# Tuning a minibinder against an ArsR family regulator

The target is an ArsR family transcriptional regulator from Cellulosilyticum.

Target sequence: MQMRDVRNLIVELTNSEKDFLIYILDKLIKAKGYKLIVLRDQLVKLGYADKTIRNVIRLLAVAEIIKHHSTGRKQELISVCGIASFYNLIKELGVR

Starting binder: SEEEDREFLEGARRSKEIRERSPEAGQRAFEKLVRAFARQQGLDPEEFLAFAEENRESFESALQ

Backbone model:
Amino acid sequence: MQMRDVRNLIVELTNSEKDFLIYILDKLIKAKGYKLIVLRDQLVKLGYADKTIRNVIRLLAVAEIIKHHSTGRKQELISVCGIASFYNLIKELGVR
Amino acid sequence: SEEEDREFLEGARRSKEIRERSPEAGQRAFEKLVRAFARQQGLDPEEFLAFAEENRESFESALQ
Repeated sequence: MQMRDVRNLIVELTNSEKDFLIYILDKLIKAKGYKLIVLRDQLVKLGYADKTIRNVIRLLAVAEIIKHHSTGRKQELISVCGIASFYNLIKELGVR
Repeated sequence: SEEEDREFLEGARRSKEIRERSPEAGQRAFEKLVRAFARQQGLDPEEFLAFAEENRESFESALQ
């Protein structure tokens, strides 16, 4: 995914979606094996809207930046699968 | 592509195995691998290497 496509993806996001995107990318950068378990109920308790969480995860999966598997009960397994696109997205958003 | 990413991650795992025997050889293997992948993907090799070094454990364990 080229930088132009990354910028286009970001432009379409709400502020809440950008906030969650930055959060989840920061977690993925630090995740061992680039794999993360997302517990949506816990994130809702932290103040993220469930729709925002789901929309961002879906967007990353459609863009082939992550692989996504729902195990049910609001548990999502995600892993990075597009390393160059992941890096470009992190760079564009300024995530460390 | 998925195949290119898999080959890169396998190379990172191998560089860790080399580093366990010879830290200098492992580091050279990692740097060579990361720069080559960056060029293949159209990324700046030195910028991507800095990113990869900050996230080395993640790369090296991604296939496990």

Every structure and every effect of a swap described here is a computed prediction, not a measurement.

## L43Y, E47V, S58I and F59W

Would ordering L43Y, E47V, S58I and F59W together give you a better binder than the starting design? No, a far worse one is predicted.

At the start, binder L43 rests against target A84 and Y87, and binder E47 forms a salt bridge with target K91. Binder S58 and F59 lie against target Y34, with the serine also hydrogen bonding to the target backbone at I29 and A31. The candidate cannot be placed reliably on the target. Added bulk or lost polar bonds could be responsible, but no single swap can be blamed.

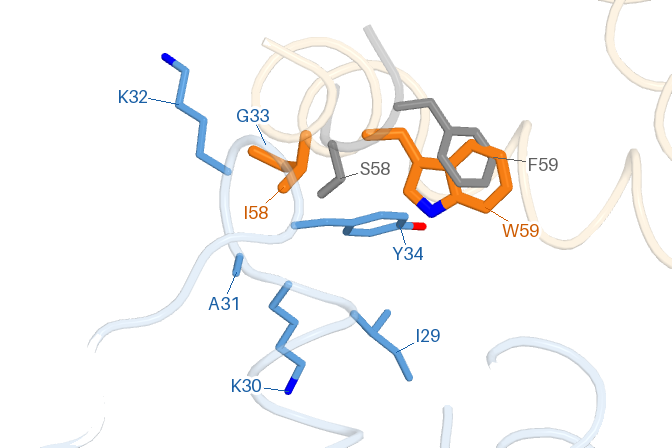
Binder S58I and F59W are overlaid on the earlier pose near target I29, A31 and Y34, with old side chains gray, new ones orange and target residues blue. Dashes in these pictures mark polar contacts in a single prediction; only those that persist from model to model count as bonds in the text.

## F51K

Is F51K likely to strengthen binding? No, it is predicted to weaken it greatly.

F51, in the binder's third helix, sits against target Y87 and I90. With lysine there, no dependable binding arrangement emerges. A flexible, charged side chain is probably a poor substitute for a ring on this hydrophobic surface.

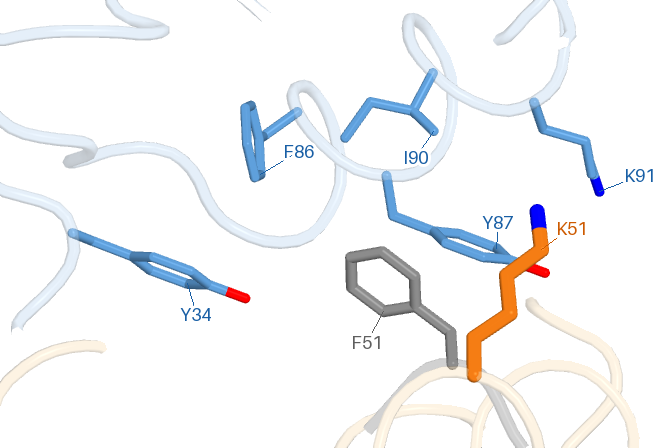
Binder F51K is overlaid on the earlier pose beside target F86, Y87 and I90.

## A62E

Would the A62E candidate bind more weakly than the incumbent, still the starting design, or more strongly? More weakly, according to the prediction.

Both alanine and glutamate touch target G33 from the end of the binder's third helix, but neighbouring binder S61 loses its hydrogen bond to that glycine's backbone. The larger, charged side chain may disturb the fit against this target loop.

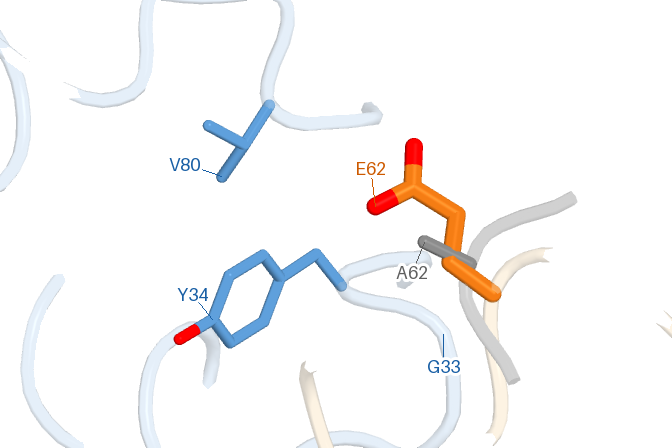
Binder A62E is shown with target G33, Y34 and V80.

## F37Y

Is the F37Y candidate worse at binding than the incumbent? No, it is predicted to be better, and it becomes the new incumbent.

In the binder's second helix, F37 contacts target I83. Tyrosine keeps that contact, extends to target A84 and hydrogen bonds to its backbone. The added hydroxyl plausibly anchors the ring without sacrificing its packing.

Other contacts shift too. Binder N55 gains a hydrogen bond to target Y34, and binder F59 reaches target I83. Meanwhile, binder D5 and S58 each lose a bond to the target backbone, and binder F51 leaves target I90.

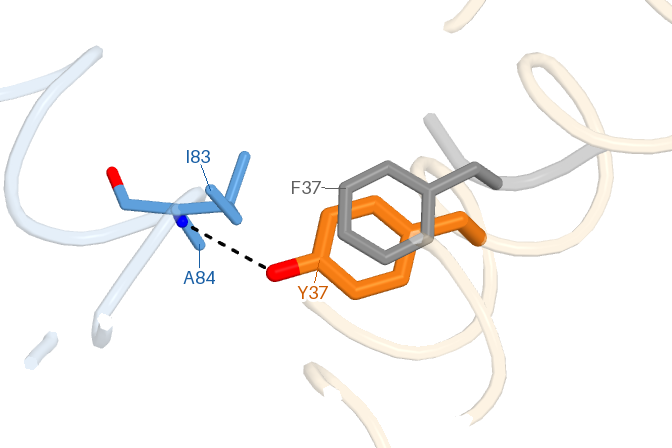
Binder F37Y is shown with target I83 and A84.

## Y37W, F51V, E54L and N55F

How do Y37W, F51V, E54L and N55F affect the thermodynamic favourability of binding? It is predicted to fall sharply.

These swaps remove the groups behind three polar links: binder Y37 to target A84, binder E54 to target R96, and binder N55 to target Y34. They also shrink binder F51, which in the incumbent covers target I29, F86 and Y87. The candidate's position on the target is too uncertain to tell which loss matters most.

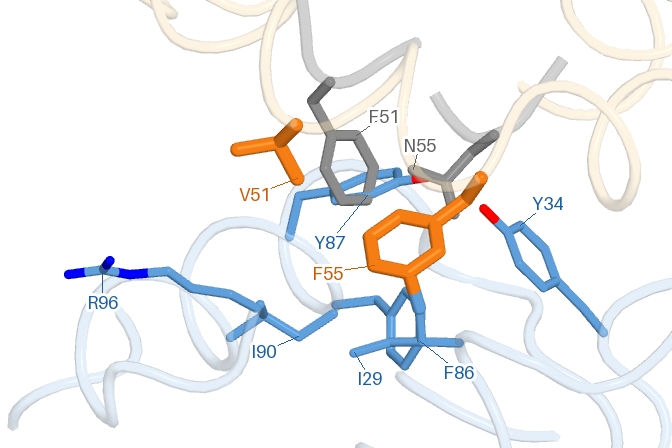
Binder N55F and F51V are shown with target I29, Y34, F86 and Y87.

## Y37M

What does Y37M do to binding? It weakens predicted binding severely.

Methionine finds no consistent partner where tyrosine touched target I83 and A84. Binder F8 and L9 also lose target I83, and the salt bridge from binder E2 to target K67 breaks. The ring may therefore help hold the binder's first helix against the target as well as making its own contacts.

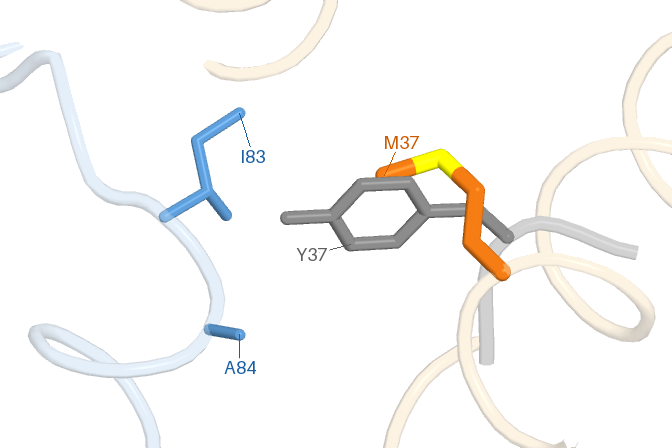
Binder Y37M is shown with target I83 and A84.

## S58A

Would ordering S58A give you a better binder than the incumbent? No, a worse one is expected.

Binder S58 hydrogen bonds to the backbone of target A31 and touches target G33 and Y34. Alanine retains only the Y34 contact, suggesting that the hydroxyl is useful in this setting.

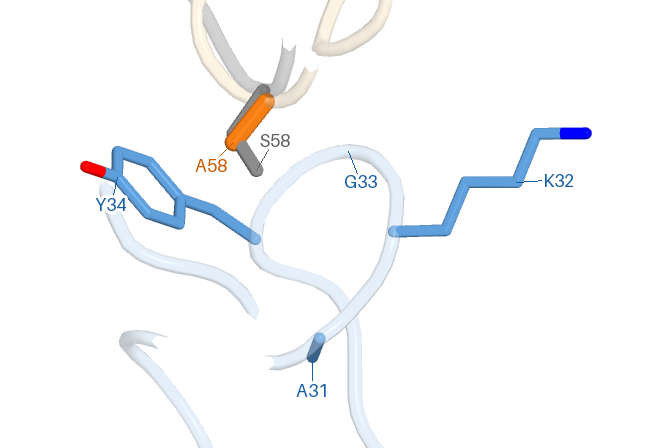
Binder S58A is shown with target A31, G33 and Y34.

## E47K

Is E47K likely to strengthen binding? No, the prediction is much weaker binding.

The salt bridge from binder E47 to target K91 disappears, and the lysine only grazes target Y87. Further along the helix, binder N55 leaves target Y34 for I29, and binder F59 loses target I83. The damage may owe as much to these shifts as to the reversed charge itself.

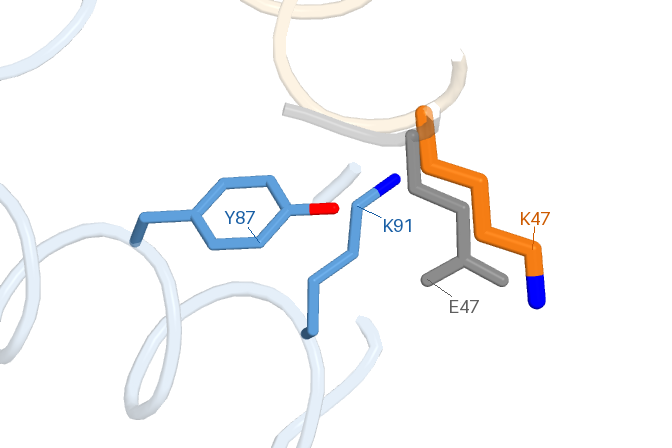
Binder E47K is shown with target Y87 and K91.

## F51L

Would the F51L candidate bind more weakly than the incumbent, or more strongly? Far more weakly, by prediction.

Leucine is hydrophobic, yet substituting it for the ring that meets target I29, F86 and Y87 leaves no trustworthy bound arrangement. Taken with F51K, this suggests that the site needs phenylalanine's size or flat shape as well as its greasiness.

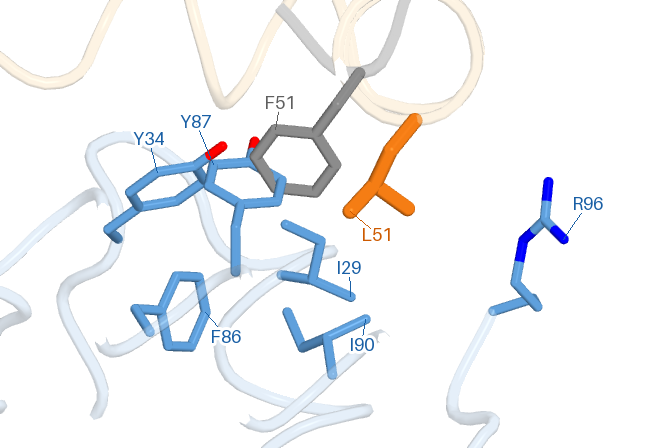
Binder F51L is shown with target I29, F86, Y87 and I90.

## S61N

Is the S61N candidate worse at binding than the incumbent? No, it is predicted to be about equivalent, and the incumbent stays.

Binder S61 hydrogen bonds to the backbone of target G33, whereas asparagine merely brushes target K32, G33 and K35. That bond seems dispensable here, so its loss may not fully explain the earlier A62E result.

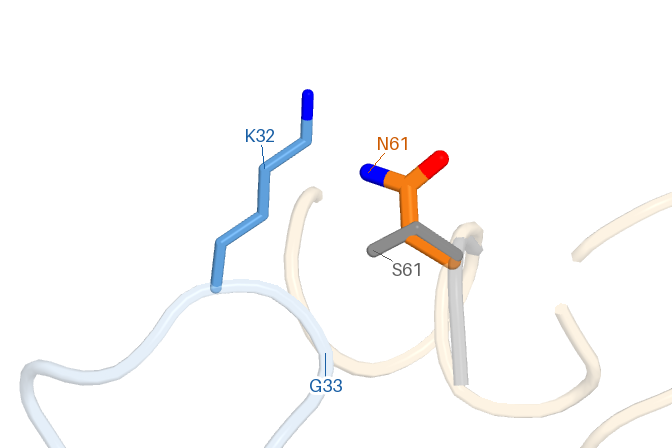
Binder S61N is shown with target K32 and G33.

## N55T, S58A and F59L

How do N55T, S58A and F59L affect the thermodynamic favourability of binding? It is predicted to rise, and all three swaps join F37Y in the incumbent.

Binder T55 preserves asparagine's hydrogen bond and packing with target Y34. Binder L59 spans target Y34 and I83 as phenylalanine did, while binder A58 again gives up the bond to target A31.

The contacts do not explain the gain. Since S58A was harmful alone, its companions may outweigh its cost or change what fits around target Y34.

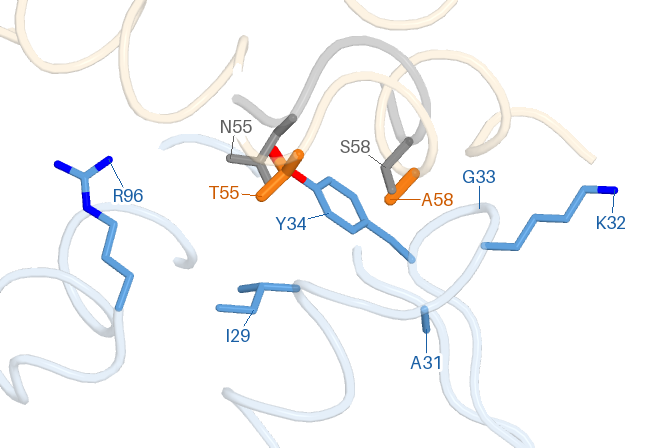
Binder S58A and N55T are shown with target I29, A31 and Y34.

## E47K alongside T55, A58 and L59

What does E47K do to binding in this incumbent? Nothing notable: predicted binding holds steady, and the swap is not kept.

Again, a salt bridge to target K91 gives way to a glancing contact with target Y87. Binder E54 also loses its bridge to target R96. This time, however, binder positions 55 and 59 keep their contacts, which may be why the same swap is tolerated. The cost of a swap can depend on the sequence around it.

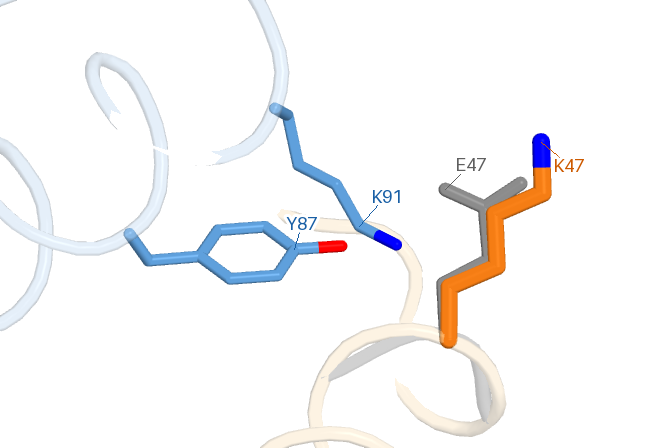
Binder E47K is shown beside target Y87 and K91.

## Y37F, A58I, L59Q and Q64E

Would ordering Y37F, A58I, L59Q and Q64E give you a better binder? No, it is predicted to be much worse.

Binder F37 keeps target I83 but loses A84, and binder I58 spreads onto target K30 and A31. Binder Q59 trades leucine's packing for a hydrogen bond to target Y34, which binder T55 no longer contacts. At the binder's tip, position 64 exchanges a backbone bond to target K35 for a salt bridge with target K32.

Binder D5 also gains a hold on target I83, but the new contacts apparently cannot replace those lost.

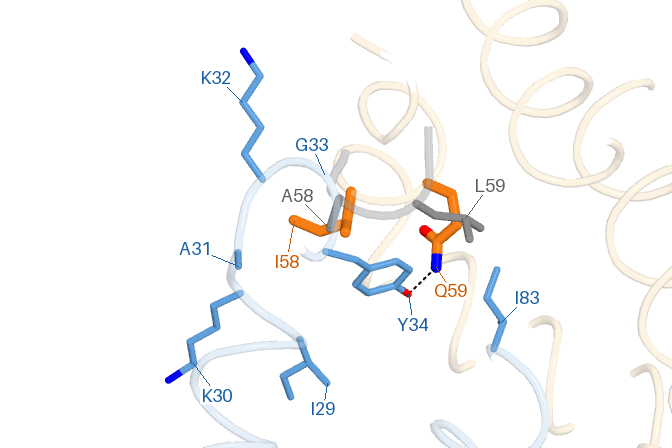
Binder A58I and L59Q are shown with target K30, A31, Y34 and I83.

## Y37A, L43M and A62L

Are Y37A, L43M and A62L likely to strengthen binding? No, they are expected to weaken it drastically.

In the incumbent, binder Y37 and L43 together cover target I83, A84 and Y87, while binder A62 skims target G33 and K35. The candidate has no reliable placement. Removing the tyrosine ring is a reasonable suspect given Y37M, although the other swaps may contribute.

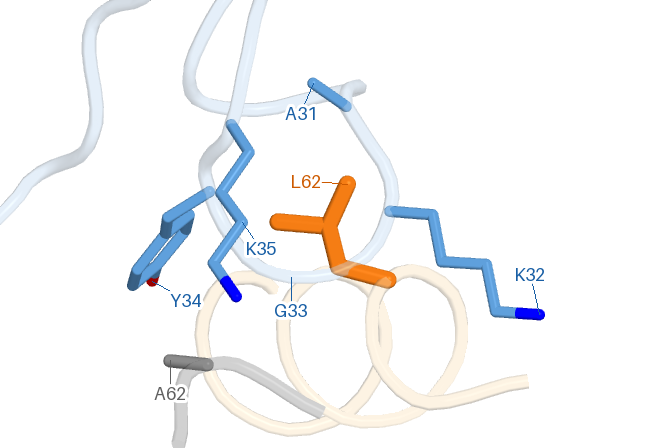
Binder A62L is overlaid on the earlier pose near target G33, Y34 and K35.

## E2M, E7A, R13L and S61N

Would a candidate with E2M, E7A, R13L and S61N bind more weakly than the incumbent, or more strongly? More strongly, the prediction says, and all four swaps are carried forward.

In the binder's first helix, position 2 trades a salt bridge with target K67 for packing against target E64. Binder positions 7 and 13 have no stable target contact before or after, and binder position 61 still only brushes the loop around target G33.

Binder R6 ends up near target K67, normally an unfavourable pairing of positive charges. These contacts offer no clear reason for the improvement, so the credit belongs to the group.

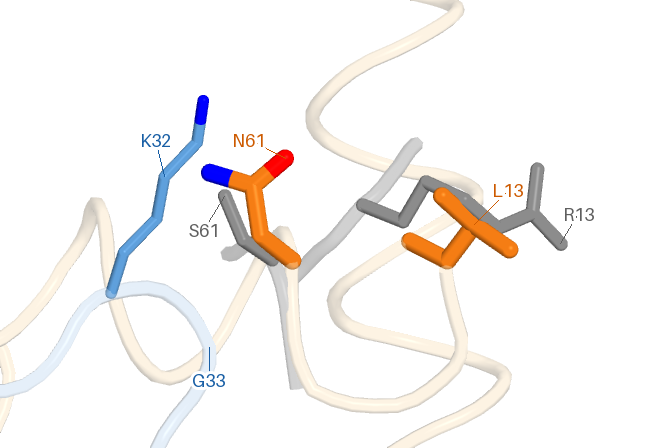
Binder S61N and R13L are shown with target K32 and G33.

## M2Y, Q41N, E47I and L59F

Is a candidate with M2Y, Q41N, E47I and L59F worse at binding than the incumbent? Yes, it is predicted to be far worse.

Binder Y2 loses target E64 and scarcely reaches target C81. Binder I47 can make neither glutamate's salt bridge to target K91 nor its hydrogen bond to target Y87. Binder N41 still meets target A84, and binder F59 still meets target Y34 and I83.

Binder F51 and T55 both gain contact with target I29, the first losing target F86 and I90, the second its packing on target Y34. The swaps together may seat the third helix less well.

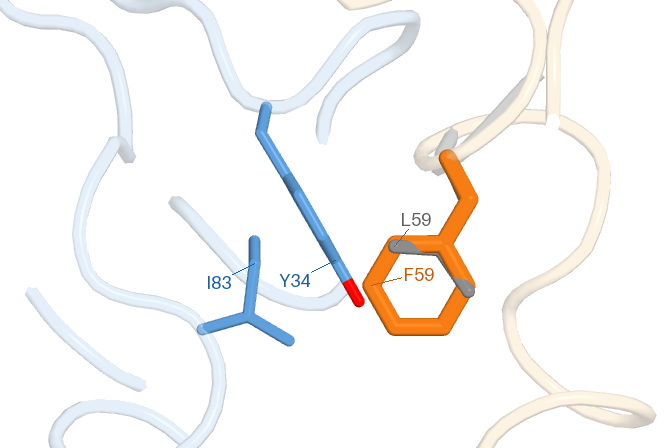
Binder L59F is shown with target Y34 and I83.

## S15T, A58S and L59I

How do S15T, A58S and L59I affect the thermodynamic favourability of binding? It is predicted to be essentially unchanged, so the incumbent stays.

Binder S58 regains the hydrogen bond to target A31 and the contact with target G33. Binder I59 keeps target Y34 but loses I83, and binder position 15 has no lasting contact either way. The gain and loss may cancel.

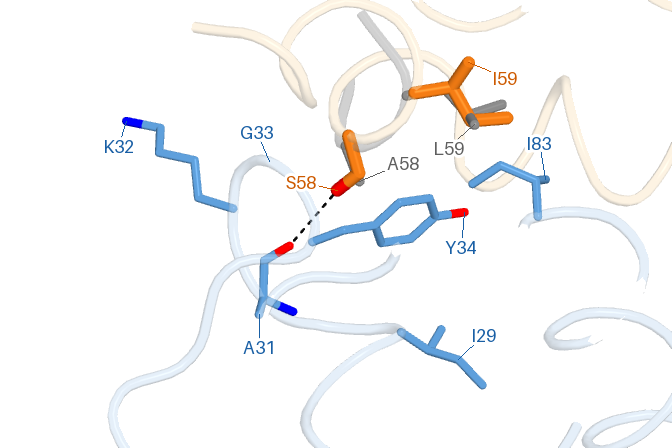
Binder A58S and L59I are shown with target A31, G33, Y34 and I83.

## The design with E2M, E7A, R13L, F37Y, N55T, S58A, F59L and S61N

The best design carries these eight swaps and is predicted to bind far better than the start, with a confidently modelled interface.

Final binder: SMEEDRAFLEGALRSKEIRERSPEAGQRAFEKLVRAYARQQGLDPEEFLAFAEETREALENALQ

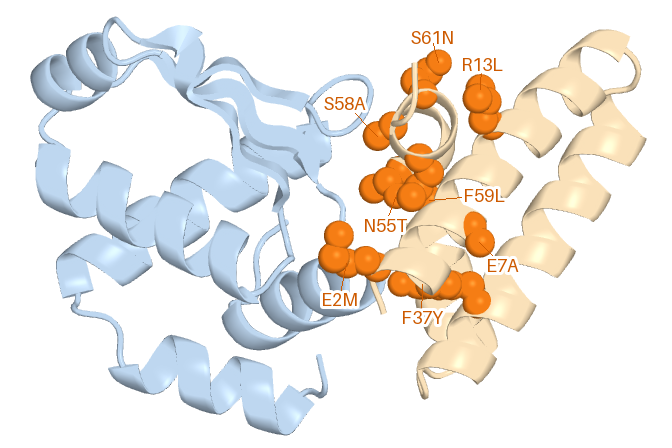
The final complex shows the target in pale blue and the binder in pale orange, with side chains that differ from the start as orange spheres.

## What this target wants from a binder

The predictions favour hydrophobic cover for the target helix bearing I83, A84, F86, Y87 and I90. Binder F8, L9, L43 and F48 contribute, but the clearest evidence concerns two other rings. At binder position 37, tyrosine does best, combining packing with a hydrogen bond to the backbone of target A84. At binder position 51, phenylalanine is strongly preferred to leucine or lysine.

Around target Y34, the favoured binder combination is a small hydrogen-bonding T55, a compact A58 and a hydrophobic L59 that also reaches target I83. Binder glutamates at 47 and 54 complement target K91 and R96, although those bridges appear dispensable in one background.

The predictions argue against removing either key ring or putting glutamate at binder position 62. Isoleucine at binder position 58 also merits caution, though it appears only alongside other swaps. Changes at binder positions 47 and 58 are best judged together with the residues at 55 and 59.